The starting design is a 63-residue minibinder whose two helices lie against a largely helical surface of its target, a DUF4168 domain-containing protein from Flavobacteriales.

Target sequence: MKKLFLTLTLALASTALFAQIPSMNSMGIDPGKQTDMLMEQLASKIDMSDEQVAKMTDIHNEFFKAADKIVESGTMEQMNKLMGEKDSKVQSLLSKEDFIKYKEVTKQSTGALLDKMRKKSKE

Starting binder: SIEKLIRMIKTIKRLMKGLIKQIEEAFEEDDDDTAYNAFTLLQYLQNKLVQVQKELAEAEAAQ

In silico complex, binder last:
């Protein structure tokens, strides 16, 4: 898919990320910044203890660091395994109710993104 | 270093195509968890792609 589509995808995909700096999202987001943005968004929805916040931060830092390594020479199999491992760790850390809220934070952004991606891919 | 940047761009584009397909398939199956995870990585890869493309252009201009 073309650069314009990918840039639009990033700008539309997260309410917290949209509000921050849409044009700056194309300038390179490191793992720590991505994690910090997510944790800020979650803080408004989930009442986490300090320990839970620290562990959630570690989980997502490692998730994004591993993705950076896959970028150099990785495969979709490695990417899929990484996604499953991250999800399992989050699910083990949070209550069932809080895990549902965790998933809701991204669901609104994901729905809007996919509608636009479907429309552009058919053109 | 230019060759490495070109390889990274190719890898990133291939991975992004796979993630887009995963997102589409996950929504067809009502699998929001898979779509969320693929989307998070897609956002990361989009930003990385722009960064690497900029580095390649700068390296080419310096020749």
């Amino acid at each position: 898919m073309k650069k314009l589509f990918l840039t639009l995808t990033l700008a539309l995909a997260s309410t917290a990320l949209f509000a921050q700096i849409p044009s700056m999202n194309s300038m390179g987001i490191d793992p720590g910044k991505q994690t910090d943005m997510l944790m800020e968004q979650l803080a408004s929805k989930i009442d986490m203890s300090d320990e839970q916040v620290a562990k959630m931060t570690d989980i997502h830092n490692e998730f994004f660091k591993a993705a950076d390594k896959i970028v150099e020479s990785g495969t979709m199999e490695q990417m899929n395994k990484l996604m499953g491992e991250k999800d399992s760790k989050v699910q083990s850390l949070l209550s069932k109710e809080d895990f549902i809220k965790y998933k809701e934070v991204t669901k609104q952004s994901t729905g809007a993104l996919l509608d636009k991606m479907r429309k552009k891919s058919k053109e | 270093s230019i060759e490495k940047l070109i390889r990274m761009i190719k890898t990133i584009k291939r991975l992004m195509k796979g993630l887009i397909k995963q997102i589409e398939e996950a929504f067809e199956e009502d699998d929001d968890d898979t779509a969320y995870n693929a989307f998070t990585l897609l956002q990361y890869l989009q930003n990385k792609l722009v960064q690497v493309q900029k580095e390649l252009a700068e390296a080419e201009a310096a020749q």

On the binder's first helix, Leu15 and Leu19 rest against target Met76, and Phe27 meets target Leu114 and Arg118. On the second, Leu41 contacts target Phe63, Met79 and Met83, while Tyr44 and Lys48 engage target Asp68. All structures and binding effects described here are computed, not measured. Each variant changes the binder and is compared with the reference, the best design so far.

What happens on changing phenylalanine 27 to leucine and glutamine 43 to arginine? Predicted binding is essentially unchanged, so the reference stays. Leu27 largely gives up the ring's packing on target Leu114 and Arg118, while Arg43 gains a hydrogen bond to target Ser109 in a shifted pose. Loss and gain may cancel.

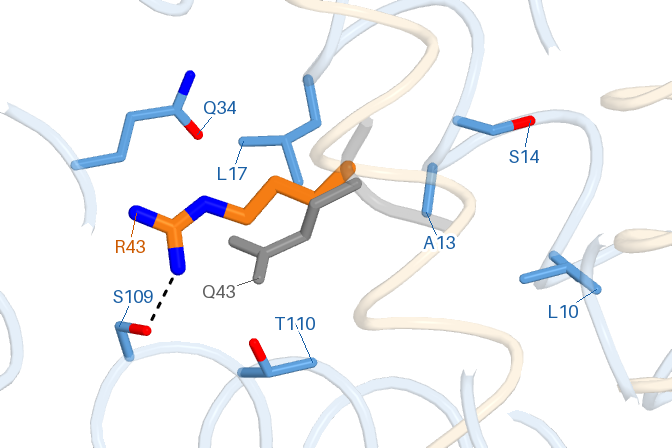
Glutamine 43 to arginine near target Leu17, Ser109 and Thr110, with the old side chain gray, the new one orange and target residues blue. Here and below, any dashes link polar atoms that lie close in one sampled model; the discussion ignores those that don't recur across predictions.

How does a variant combining leucine 15 to lysine, glycine 18 to asparagine and lysine 48 to glutamate fare? It ranks far worse, with no reliable binding arrangement. Plausibly, Lys15 brings charge to the target's nonpolar Ile70 and Met76, and Glu48 turns a salt bridge with target Asp68 into repulsion. Their separate effects are unknown.

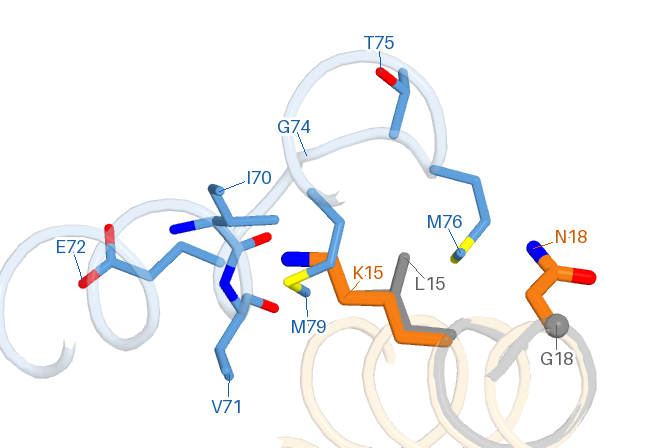
Leucine 15 to lysine and glycine 18 to asparagine, overlaid on the reference pose near target Ile70 and Met76.

What about glutamine 22 to tyrosine? The predicted effect is negative, and the binder's placement becomes uncertain. Gln22 hydrogen-bonds to target Asn80, and a bulky ring may fit that spot poorly.

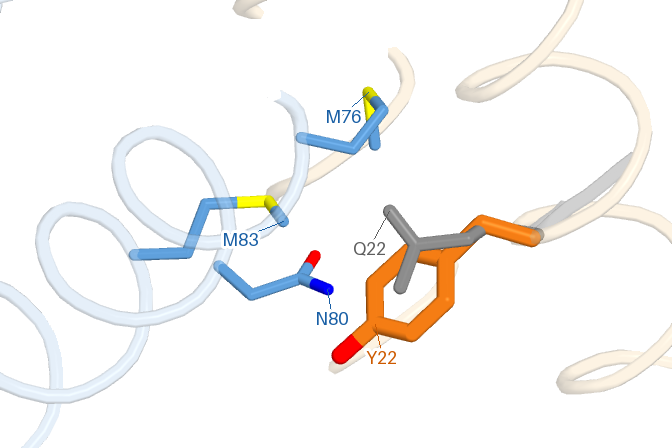
Glutamine 22 to tyrosine, overlaid on the reference pose beside target Met76, Asn80 and Met83.

What does aspartate 32 to glutamate do? It is predicted to be neutral and is not kept. Asp32 has no consistent partner, whereas the longer Glu32 reaches target Arg118 as the pose moves. This salt bridge apparently adds little, as is common for exposed charge pairs.

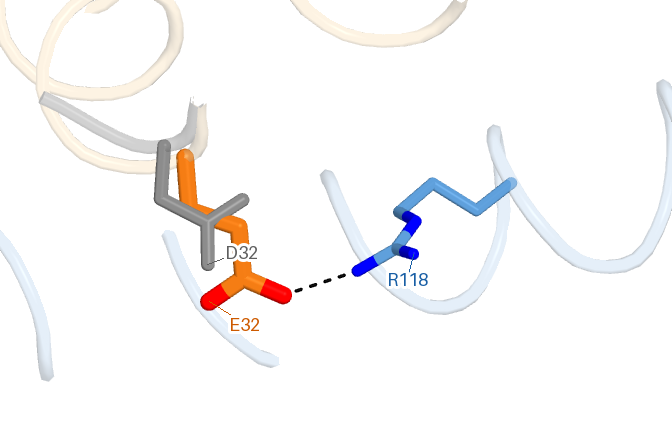
Aspartate 32 to glutamate beside target Arg118, with the old binder overlaid on the new pose.

How does glutamine 43 to leucine compare? It ranks better and becomes the reference. Gln43 only grazes target Leu17, but in an adjusted pose Leu43 packs against target Leu17, Met24 and Thr110. A nonpolar side chain seems to suit these mostly greasy neighbours.

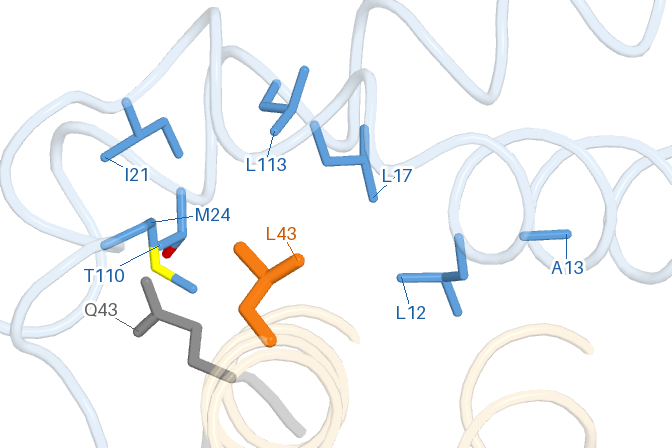
Glutamine 43 to leucine among target Leu17, Met24 and Thr110.

What follows from glutamate 24 to phenylalanine with tyrosine 36 to histidine? Predicted binding is improved, and both are carried forward. As the binder shifts, position 24 trades target Leu4 and Phe5 for Met117 and Ser121. His36 keeps contact with target Lys107 and Leu114 but loses the tyrosine's hydrogen bond to Asp115. Binder Ile23 and Phe27 also reach target Met117, so nonpolar packing there may explain the pair's advantage.

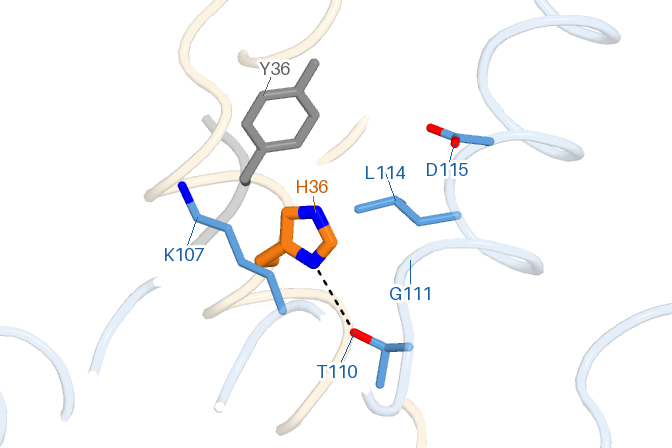
Tyrosine 36 to histidine near target Lys107, Leu114 and Asp115.

What is the effect of leucine 15 to lysine, isoleucine 20 to methionine and tyrosine 44 to glutamate together? They are predicted to be strongly deleterious, and no dependable pose emerges. Charge again replaces the leucine beside target Met76. Tyr44, which packs on target Phe64 and Ala67 and hydrogen-bonds to Asp68, gives way to an acid that may repel that aspartate.

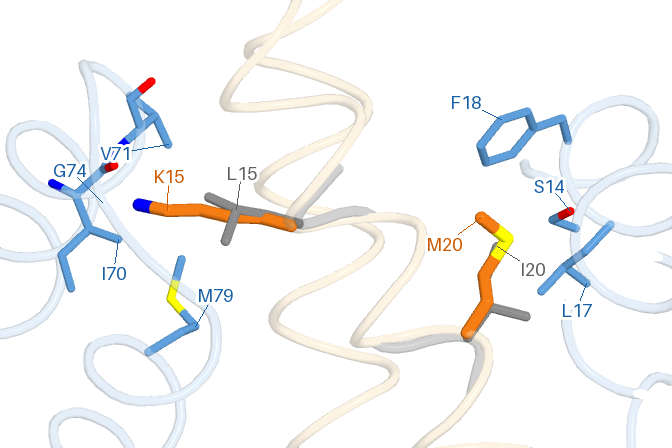
Leucine 15 to lysine and isoleucine 20 to methionine, overlaid on the reference pose near target Leu17, Phe18 and Ile70.

How do isoleucine 20 to glycine, isoleucine 23 to threonine and lysine 48 to aspartate fare? Predicted binding is greatly reduced, and the complex cannot be modelled with confidence. The variant removes nonpolar bulk facing target Leu17, Phe18 and Met117, adds a helix-weakening glycine, and sets an acid beside target Asp68. Any of these could contribute.

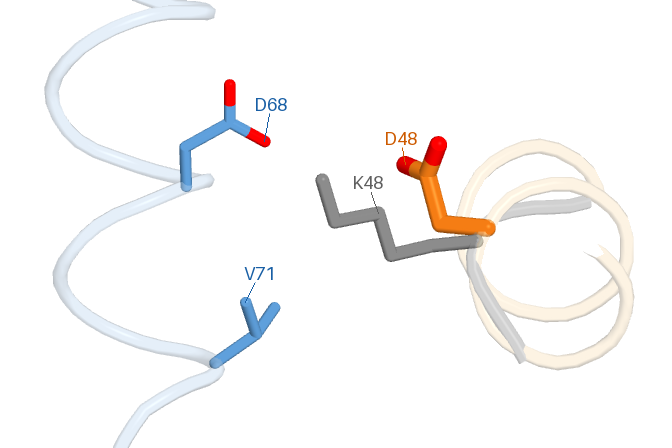
Lysine 48 to aspartate, overlaid on the reference pose beside target Asp68 and Val71.

What about glutamine 22 to isoleucine with phenylalanine 27 to methionine? The variant ranks far worse. Ile22 cannot make the glutamine's hydrogen bond to target Asn80 and only brushes Met76. Met27 retains target Arg118 but loses Leu114 and Met117. Since an earlier variant tolerates losing Phe27, the ring alone may not explain the drop.

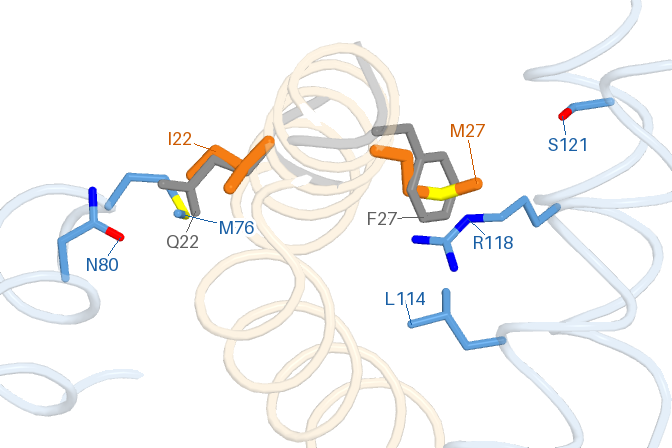
Glutamine 22 to isoleucine and phenylalanine 27 to methionine near target Asn80, Leu114 and Arg118, with the old binder overlaid on the new pose.

What comes of alanine 35 to valine, histidine 36 to tyrosine and leucine 43 to asparagine? The predicted effect is negative. In a shifted pose, Val35 packs on target Leu114 and Tyr36 adds Thr110 and Gly111. However, Asn43 loses the leucine's contacts with target Ile21, Pro22, Met27 and Thr110, which may outweigh those gains.

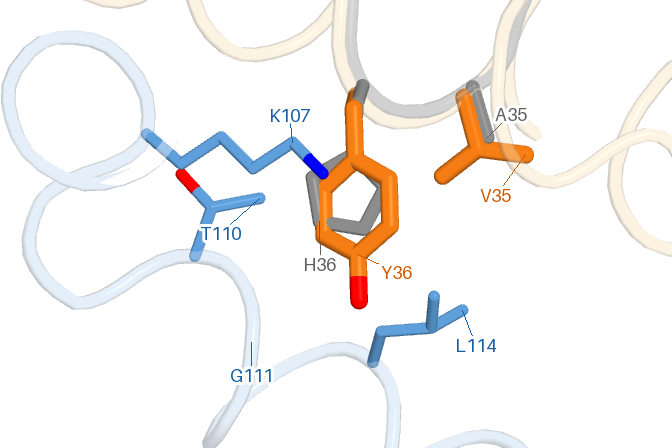
Alanine 35 to valine and histidine 36 to tyrosine near target Thr110 and Leu114, with the old binder overlaid on the new pose.

What does phenylalanine 39 to alanine do? It is predicted to be beneficial and joins the reference. Ala39 keeps target Thr110 and Leu114 while giving up Leu113 and Met117. Binder Ile20 now reaches target Met117 and Ile23 reaches Leu114, suggesting that removing the ring lets the first helix settle closer.

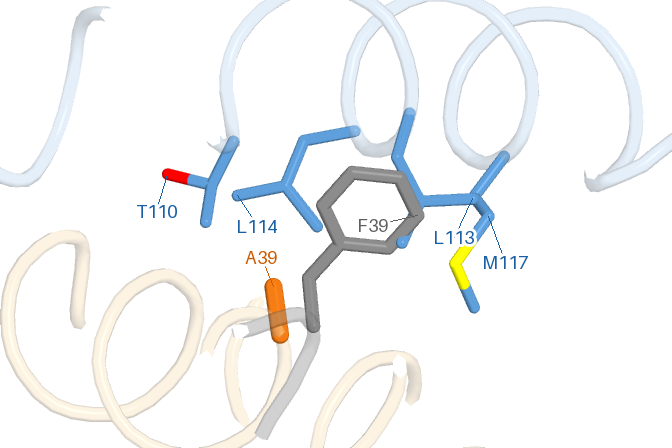
Phenylalanine 39 to alanine beside target Thr110, Leu113, Leu114 and Met117.

How does methionine 16 to phenylalanine perform? Predicted binding is reduced. Met16 packs against target Phe18, whereas Phe16 merely skims target Ala13. The rigid ring may be unable to follow the flexible methionine's path.

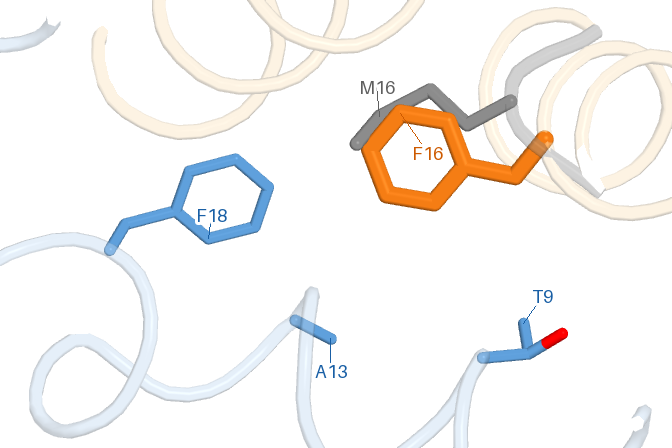
Methionine 16 to phenylalanine near target Ala13 and Phe18.

What happens with aspartate 33 to alanine and alanine 35 to methionine? The predicted effect is strongly negative. Ala33 forfeits salt bridges to target Lys103 and Lys107, and Met35 finds no stable partner. The binder also moves, taking Ile20, Ile23 and Phe24 off target Met117, so both charge pairing and packing probably suffer.

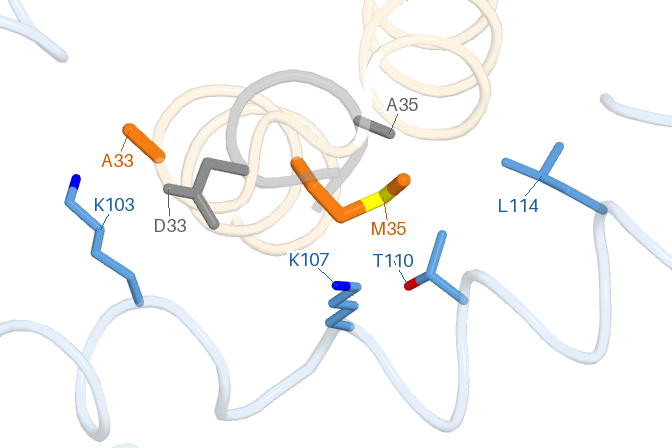
Aspartate 33 to alanine and alanine 35 to methionine near target Lys103, Lys107 and Leu114.

What results from leucine 19 to phenylalanine, leucine 42 to tyrosine and asparagine 47 to tryptophan? The variant ranks better, and all three enter the reference. Phe19 keeps target Met76 and adds Met79, while position 47 moves from target Met24 and Met27 to Asp30 and Pro31. Tyr42 loses target Phe18 and scarcely meets Leu113. Rings pack well on methionine and proline, which may explain the gain, though no substitution is tested alone.

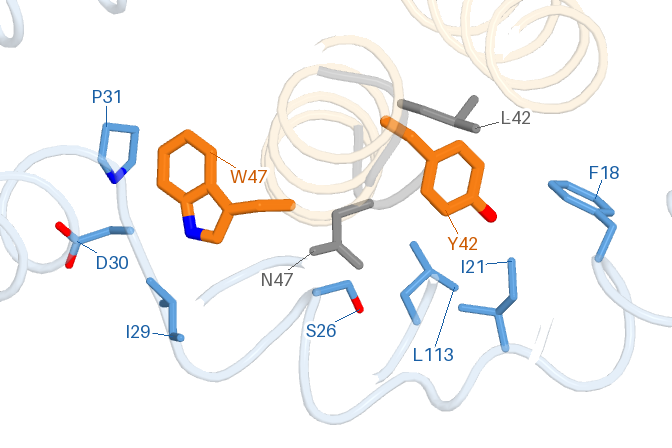
Leucine 42 to tyrosine and asparagine 47 to tryptophan near target Phe18, Asp30, Pro31 and Leu113.

How about leucine 15 to glutamate with leucine 43 to serine? Predicted binding falls sharply. Glu15 loses firm packing on target Thr75 and Met76, and Ser43 hardly reaches target Leu113. Nearby, binder Arg14 loses its hydrogen bond to the backbone of target Gly74. Both substitutions put polar groups where nonpolar ones seem preferred.

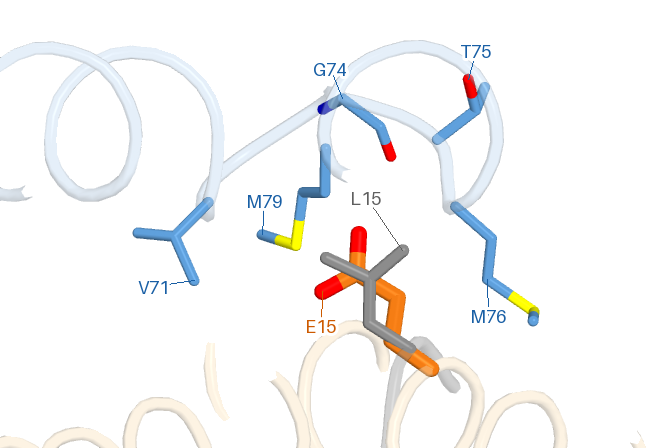
Leucine 15 to glutamate beside target Val71, Thr75 and Met76.

What does alanine 39 to histidine bring? It ranks worse. His39 gains a hydrogen bond to target Thr110 and packs on Ser109 and Leu113, but binder Ile20 and Ile23 lose target Met117. Like phenylalanine, this ring appears to obstruct its neighbours' packing.

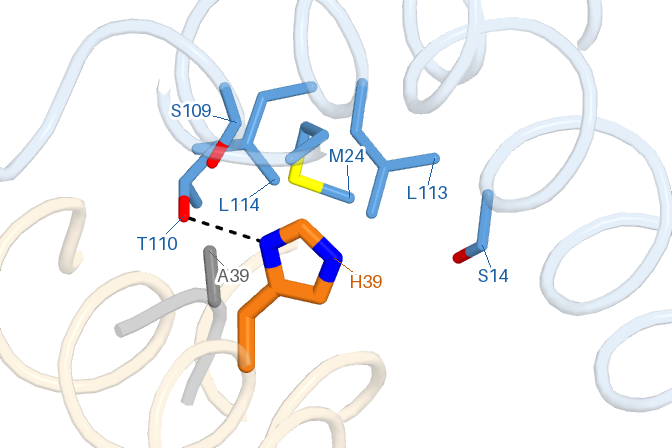
Alanine 39 to histidine beside target Ser109, Thr110 and Leu113.

And glycine 18 to isoleucine? It is predicted to be highly deleterious. Gly18 lies in light contact with target Met76; Ile18 packs against that methionine, but binder Gln22 loses it. Crowding is a possible cause, although the contacts do not explain so large a drop.

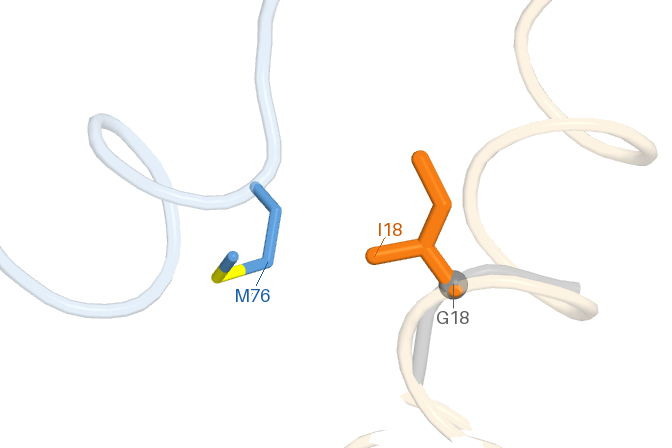
Glycine 18 to isoleucine beside target Met76.

The best design overall ranks far better than the start and has a confidently predicted interface. It carries Phe19, Phe24, His36, Ala39, Tyr42, Leu43 and Trp47.

Final binder: SIEKLIRMIKTIKRLMKGFIKQIFEAFEEDDDDTAHNAATLYLYLQWKLVQVQKELAEAEAAQ

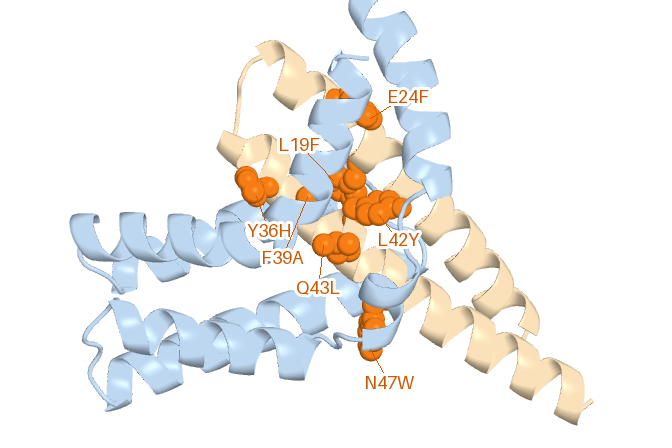
The final complex, with the target pale blue, the binder pale orange and substituted side chains as orange spheres.

The predictions favor a binder that covers two nonpolar patches on this target. Binder Leu15, Phe19 and Leu41 cover the one around Met76, Met79 and Met83, while Ile20, Ile23, Phe24 and Phe27 cover the one around Leu114 and Met117. Single substitutions support leucine at binder position 43, methionine at 16, glutamine at 22, and very small residues at 18 and 39.

Polar partners complete the modelled interface: binder Tyr44 and Lys48 face target Asp68, and binder Asp32 and Asp33 face target Lys107. Combined variants argue, less directly, against charge at binder position 15, acids at 44 or 48, and small polar residues at 43. Above all, the predictions discourage bulk at 18 and 39, where gaining a local contact comes with losing a neighbour's.